Tuning a minibinder against a Burkholderiales protein

The target is a putative restriction endonuclease domain-containing protein from Burkholderiales.

Target sequence: MAVSLQKMTLADFLAWEAHQPERHECFRGKTFARVGGTARHNRVILNLASRIGDHLDGTGCQVFAQSMKVQVADGVLYPDVMVTCGKAQAGDEQIVTDPRLIVEVLFPSTRGYDKRDKFVAYRTLASLREYVLIDPAKRQVEVFTLVDAGAWLLTDQSTAGVLSLTSIDCQLSMESVFKGVESQAQ

Starting minibinder, 63 residues: MDAYLKELEMTEEQFEFVFNFYRRFTGYDVTKDQLAEKLIETGGIKFINGEAIPTPNFNELIR

Folding the sequences together gives this model.
Amino acid sequence: MAVSLQKMTLADFLAWEAHQPERHECFRGKTFARVGGTARHNRVILNLASRIGDHLDGTGCQVFAQSMKVQVADGVLYPDVMVTCGKAQAGDEQIVTDPRLIVEVLFPSTRGYDKRDKFVAYRTLASLREYVLIDPAKRQVEVFTLVDAGAWLLTDQSTAGVLSLTSIDCQLSMESVFKGVESQAQ
Amino acid sequence: MDAYLKELEMTEEQFEFVFNFYRRFTGYDVTKDQLAEKLIETGGIKFINGEAIPTPNFNELIR
Repeated sequence: MAVSLQKMTLADFLAWEAHQPERHECFRGKTFARVGGTARHNRVILNLASRIGDHLDGTGCQVFAQSMKVQVADGVLYPDVMVTCGKAQAGDEQIVTDPRLIVEVLFPSTRGYDKRDKFVAYRTLASLREYVLIDPAKRQVEVFTLVDAGAWLLTDQSTAGVLSLTSIDCQLSMESVFKGVESQAQ
Repeated sequence: MDAYLKELEMTEEQFEFVFNFYRRFTGYDVTKDQLAEKLIETGGIKFINGEAIPTPNFNELIR
């Protein structure tokens, strides 16, 4: 359930969240408690994070799942999967400001979330090169990719057999992305 | 709808892709005509060489 509060600065939000029993997102002046996902949702996140992590090993890039914050102009969000290729995150850091790749995995409950507002917010980050939207129940995969001259390309990769993540030079079979996941469609 | 597709410079298949994406992404229960009108107004997505390009006005399209 979203609780409408006075508009808060980043510092105010972080101080407030530190005293809450659960993690929260903040955007457009409101806070939202993070809700739990389904098994399907969690399975896809783990499949992605594990395989992307293996691909990135030995590079200057790191993948994080669910627990790292991303600061955007209008708030602080927790992406399902996020890759950053800047400063190494090896200690007590809780916030990333320079994600290269973000993946959002849909699940049935969207209370307190507005996926379109989150996408708009993430695109304000100059570091972002790719944004992936996955519906695991319907096995739909859509990818926004930054291309030449700052233009974005929207592709439907649902039937491609491969998830292509050009921002990190990674290709994953769709079989591996959805390993252990029941689809809702017959 | 044919007049809309001509103005948008989209095939029926391209428009169907955008329509299904838009409803899924926004959750709005729009008709095809309503989406076509908003696409014309905003220019939020265009097809260039068969590829879907979210333009700088994409944010207005999904608002």

All structures and binding outcomes here are computed predictions, with no measurements behind them.

Is Y4K+N59D predicted to strengthen or weaken the complex with the target? It strengthens the modelled complex, and both mutations are kept. The starting design has no reliable placement on the target, whereas now Asp59, in the binder's fourth helix, rests against target Val120 and forms a salt bridge with target Arg123. Binder Lys4, in the first helix, makes no lasting contact. The new charge pair is the likelier explanation, although the mutations are not tested separately.

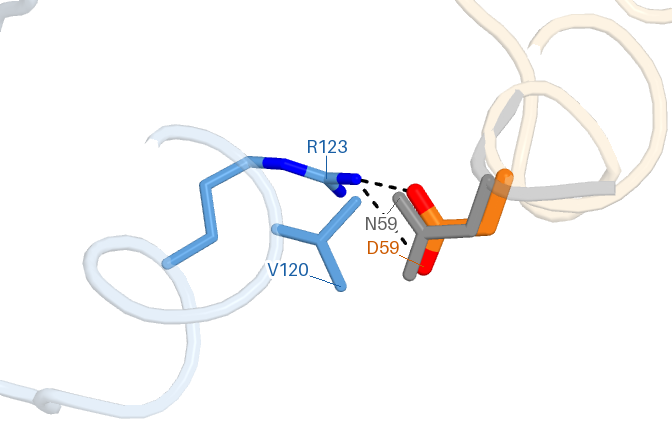
N59D beside target Val120 and Arg123, with the old side chain gray, the new one orange and target residues blue. Throughout, dashed lines are the polar contacts of just the one model drawn; the text goes by what most predictions agree on, which may be fewer bonds.

After F17Q+F21Y, how well is this binder expected to bind? Probably far less well than before. In the binder's second helix, Phe17 lies against target Leu154 and Asp156, and Phe21 against target Glu142, Phe144 and Leu154. The variant has no convincing bound arrangement. Both mutations add polar groups to a largely greasy contact, which may explain the loss, but their shares are unknown.

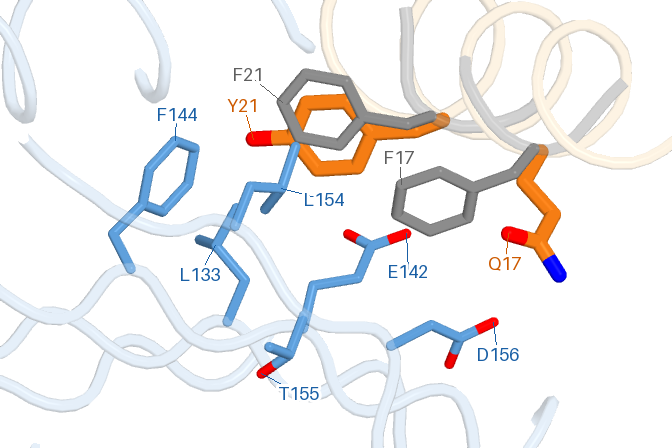
F17Q+F21Y laid onto the earlier design's pose, with target Leu133, Glu142, Phe144, Leu154, Thr155 and Asp156.

Is the F25Q+F58Y variant predicted to bind the target more strongly? No, it is predicted to bind more weakly. Binder Phe25 nestles among target Arg116, Phe119, Leu133 and Phe144, while binder Phe58 reaches Phe119 and Phe144 from the fourth helix. With both replaced, the binder's placement becomes uncertain. Burying an amide or hydroxyl without a partner is costly, and either could be responsible.

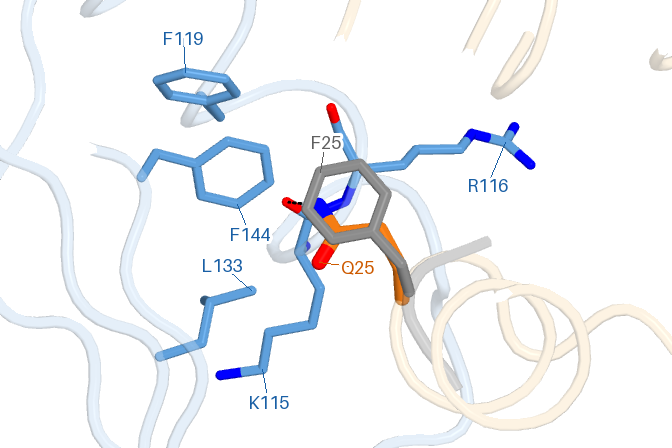
F25Q with target Lys115, Arg116, Phe119, Leu133 and Phe144.

Can you tell whether T26L+R63E improves the predicted affinity? No, predicted affinity drops. Thr26, in the binder's second helix, touches target Arg116 and hydrogen-bonds to it through the backbone, while the binder's terminal Arg63 only grazes it. The variant cannot be placed reliably, and this pair alone does not show which mutation matters.

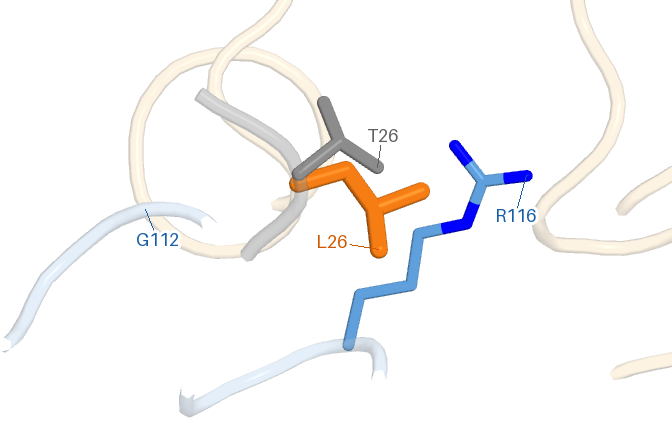
T26L with target Gly112 and Arg116.

Does T26L alone strengthen or weaken the modelled complex? It weakens it. The binder again lacks a dependable position, so R63E is not needed for the setback. Leucine could in principle make the same backbone bond to target Arg116, which suggests that threonine's smaller size or its hydroxyl matters here.

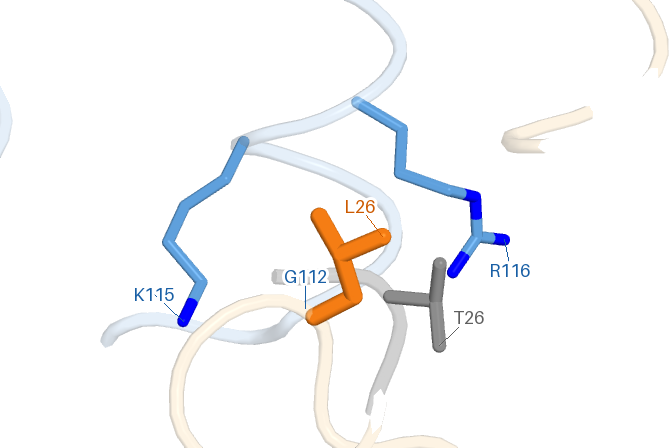
T26L with target Gly112, Lys115 and Arg116.

After D59Y, how well is this binder predicted to bind? Probably less well than before. Binder Asp59 sits against target Val120 and pairs with Arg123, and with tyrosine no clear binding arrangement emerges. Neither tyrosine nor the original asparagine is negatively charged, which supports the idea that the salt bridge helps anchor the binder.

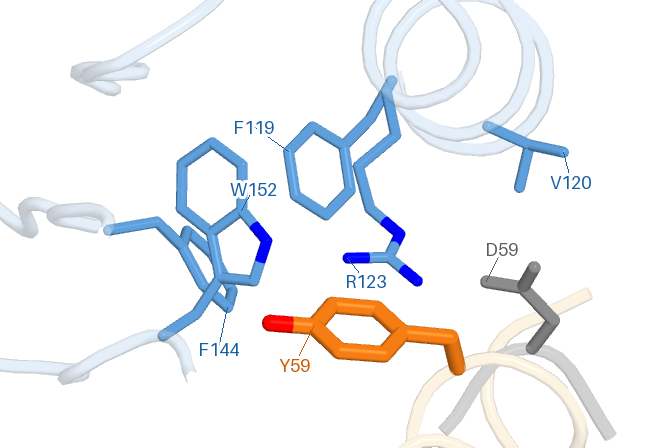
D59Y with target Phe119, Val120, Arg123, Phe144 and Trp152.

Is the P54F+T55A variant predicted to bind more strongly? Yes, by a large margin, and it becomes the best design so far. Pro54, in the binder's second strand, contacts target Phe144, Trp152, Leu153 and Leu154. Phe54 keeps all but Leu153 and adds a backbone-to-backbone hydrogen bond with Trp152. Proline has no backbone NH to donate, so replacing it plausibly improves pairing between the strands. In the adjoining binder loop, Ala55 brushes target Gly150, where Thr55 has no consistent contact, and it may contribute too.

Elsewhere, binder Arg24 and Phe25 gain contact with target Lys115, and binder Pro56 with target Gly150. Packing is lost between binder Ala52 and target Leu154, and between binder Phe58 and target Phe144.

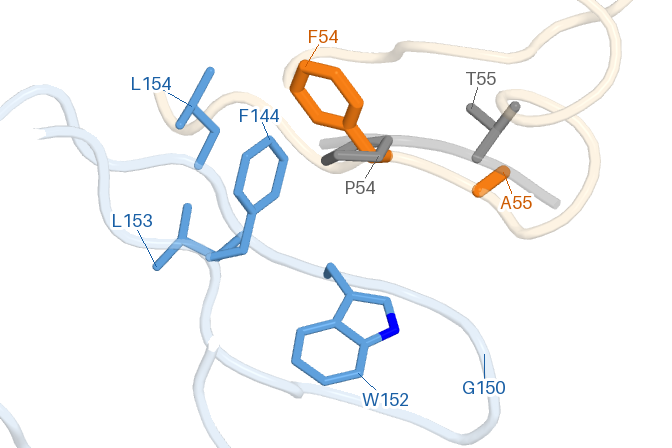
P54F+T55A with target Phe144, Gly150, Trp152, Leu153 and Leu154.

Would you say that A52I+I53T improves the computed affinity? No, computed affinity drops sharply. In the binder's strand, Ile52 keeps alanine's backbone bond with target Leu154 and adds packing against it. However, Thr53 only skims target Ala151, Trp152 and Leu153, whereas Ile53 rests on Leu153. Binder Ile62 also loses target Phe119. Poorer hydrophobic cover of Leu153 may be the cause, though extra bulk at position 52 cannot be excluded.

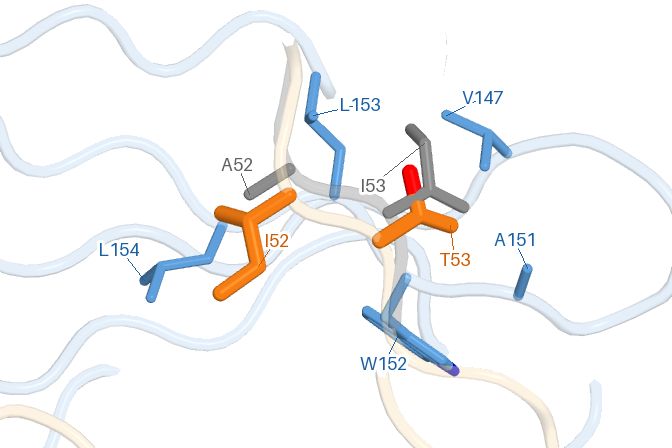
A52I+I53T with target Val147, Ala151, Trp152, Leu153 and Leu154.

Does R24S strengthen or weaken the predicted complex? It weakens it greatly. From the binder's second helix, Arg24 lies against target Gln140, hydrogen-bonds to it and forms a salt bridge with target Glu142. Serine retains only the backbone hydrogen bond to target Lys115. This polar patch appears to need reach and positive charge, and serine offers neither.

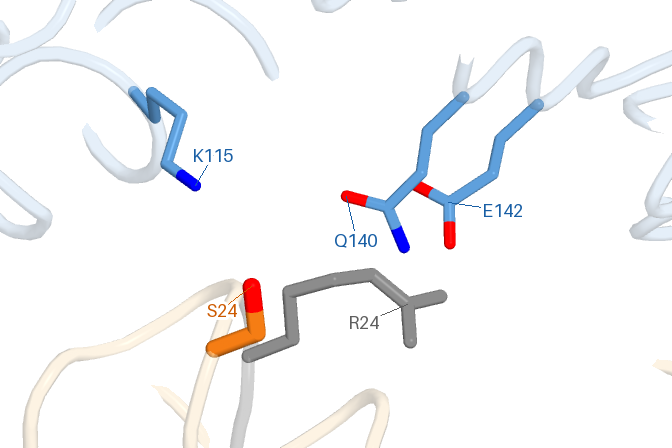
R24S with target Lys115, Gln140 and Glu142.

After F25I, how well is this binder expected to bind? Probably less well than the best design so far. There, binder Phe25 contacts target Lys115, Arg116, Phe119 and Leu133, but isoleucine reaches only Lys115 and Phe119. Being hydrophobic seems insufficient, since the broad ring spans a surface that a shorter, branched side chain does not.

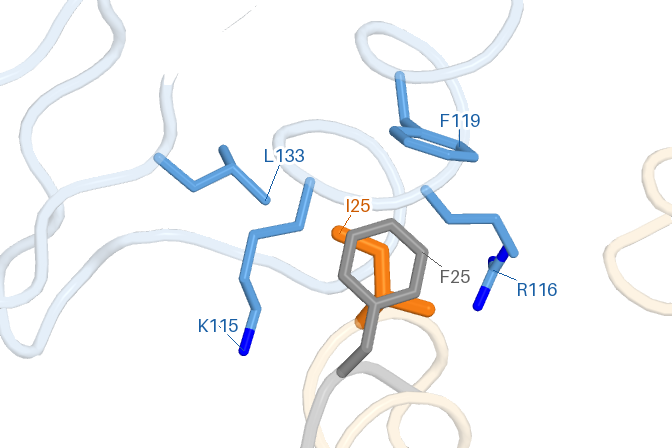
F25I with target Lys115, Arg116, Phe119 and Leu133.

Is the E51D+I53L variant predicted to bind more strongly? No, the prediction is for weaker binding. Both binder strand positions still touch target Leu153, and binder Leu53 and Pro56 gain contact with target Ala151. Meanwhile, binder Ile62 loses its backbone hydrogen bond to target Arg116 and its contact with Phe119. The local contacts do not explain the decline, though these losses in the fourth helix might.

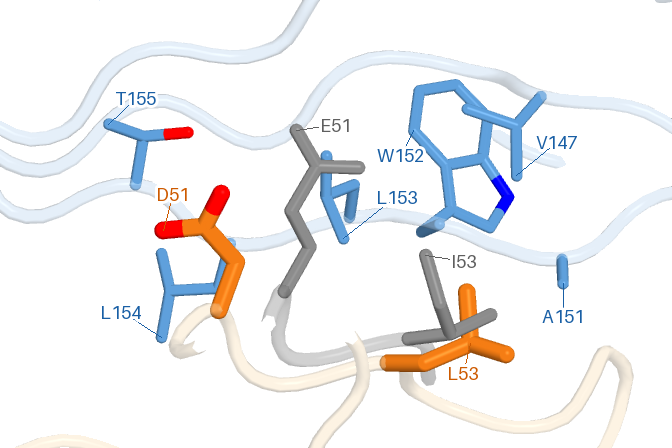
E51D+I53L with target Val147, Ala151, Trp152, Leu153, Leu154 and Thr155.

Would you expect F25N+F54I to improve the modelled affinity? No, modelled affinity falls steeply. Binder Ile54 preserves phenylalanine's packing partners and its backbone bond with target Trp152. Binder Asn25, however, trades all of its predecessor's packing for a hydrogen bond to target Glu142. Binder Thr26 and Ile62 lose their backbone bonds to target Arg116, and Ile62 also leaves target Phe119. The contacts point to F25N as the main cause, without isolating it.

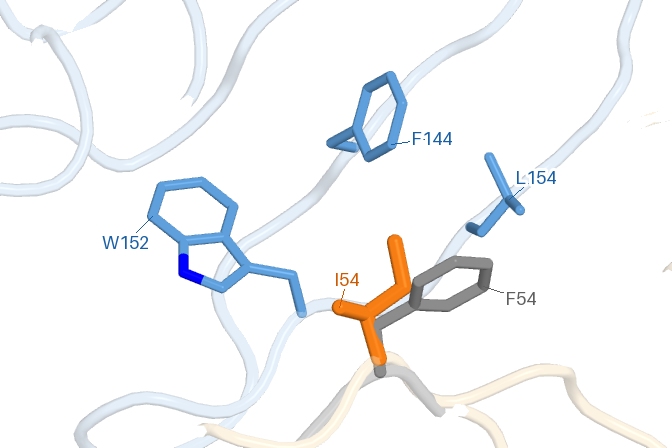
F54I with target Phe144, Trp152 and Leu154.

Does F25V+Y28W strengthen or weaken the computed complex? It weakens it greatly, leaving no trustworthy bound position. Valine is smaller even than isoleucine and presumably covers little of the surface beneath binder Phe25. Tyr28, in a binder loop, leans on target Arg116, and a bulkier tryptophan may also disturb that fit.

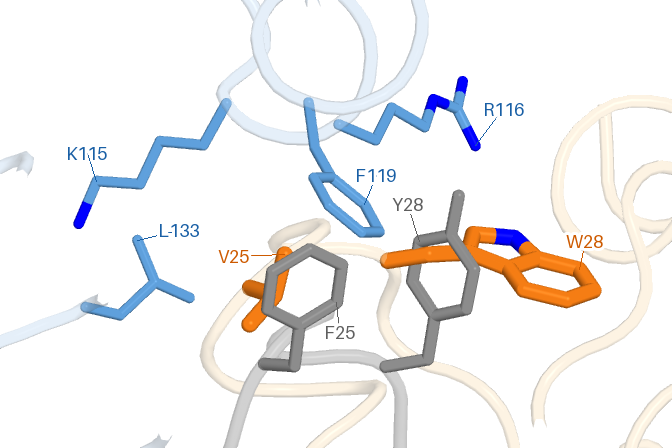
F25V+Y28W with target Lys115, Arg116, Phe119 and Leu133.

After R24K+E51K, how well is this binder predicted to bind? Probably far less well than before. Binder Lys24 keeps the salt bridge with target Glu142 but loses arginine's contacts with Gln140 and Lys115. Binder Lys51 touches target Leu153 as glutamate does, while binder Phe58 and Ile62 both lose target Phe119. Charge alone may not replace arginine's hydrogen-bonding group, although the charge reversal at position 51 could also hurt.

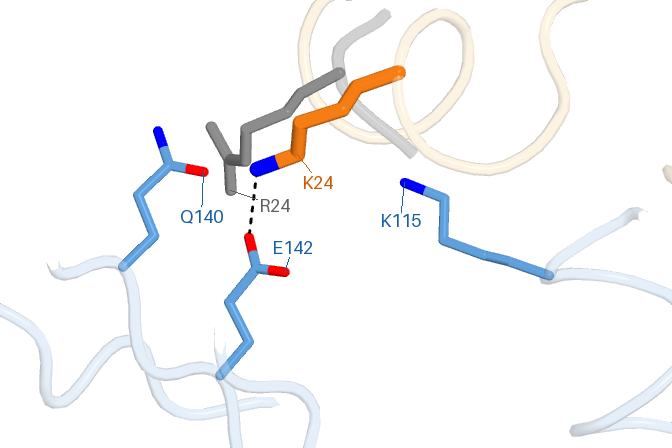
R24K with target Lys115, Gln140 and Glu142.

Is the F54L variant predicted to bind more strongly? Yes, it is predicted to bind far more strongly, and the mutation is kept. Binder Leu54 retains the backbone bond with target Trp152 and the packing against Phe144, Trp152 and Leu154, and now touches Phe119 too. Binder Phe25 regains target Phe144, although binder Arg24 loses its hydrogen bond to target Gln140 and binder Ile62 loses target Phe119. Leucine, still able to donate a backbone hydrogen bond, may let strand and helix settle together more snugly on the target.

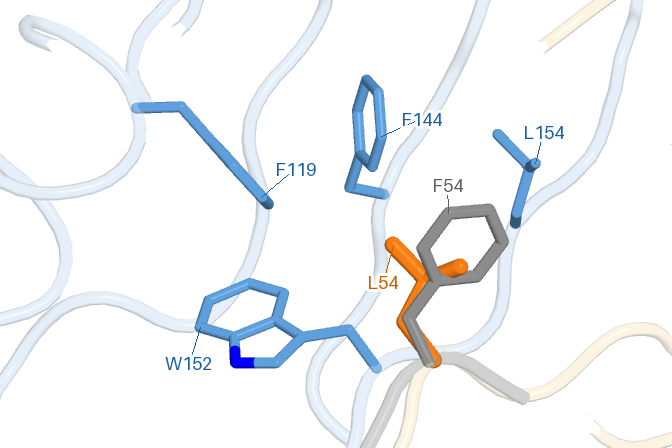
F54L with target Phe119, Phe144, Trp152 and Leu154.

The best design overall carries Y4K+P54L+T55A+N59D. It has a confidently modelled interface and is predicted to bind far better than the start.

Final sequence: MDAKLKELEMTEEQFEFVFNFYRRFTGYDVTKDQLAEKLIETGGIKFINGEAILAPNFDELIR

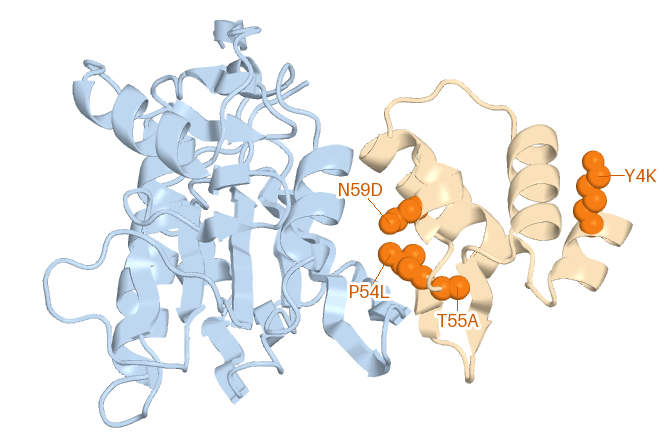
The whole final complex, with the target pale blue, the binder pale orange and side chains that differ from the start as orange spheres.

The predictions favor a binder that covers the target's hydrophobic surface around Phe119, Leu133, Phe144 and Leu154, using phenylalanines at binder positions 17, 21, 25 and 58 and leucine at 54. Single mutations support the choices at 25 and 54 most directly. Alongside, the backbones of binder Ala52 and Leu54 pair with target Leu154 and Trp152, while binder Glu51 and Ile53 cover target Leu153.

Around this core, the predictions favor arginine at binder position 24 for target Gln140 and Glu142, aspartate at 59 for target Arg123, and binder Thr26, Tyr28 and Ile62 around target Arg116. They argue against proline at 54, smaller side chains at 25, leucine at 26, uncharged replacements at 24 or 59, and polar groups within the hydrophobic contact.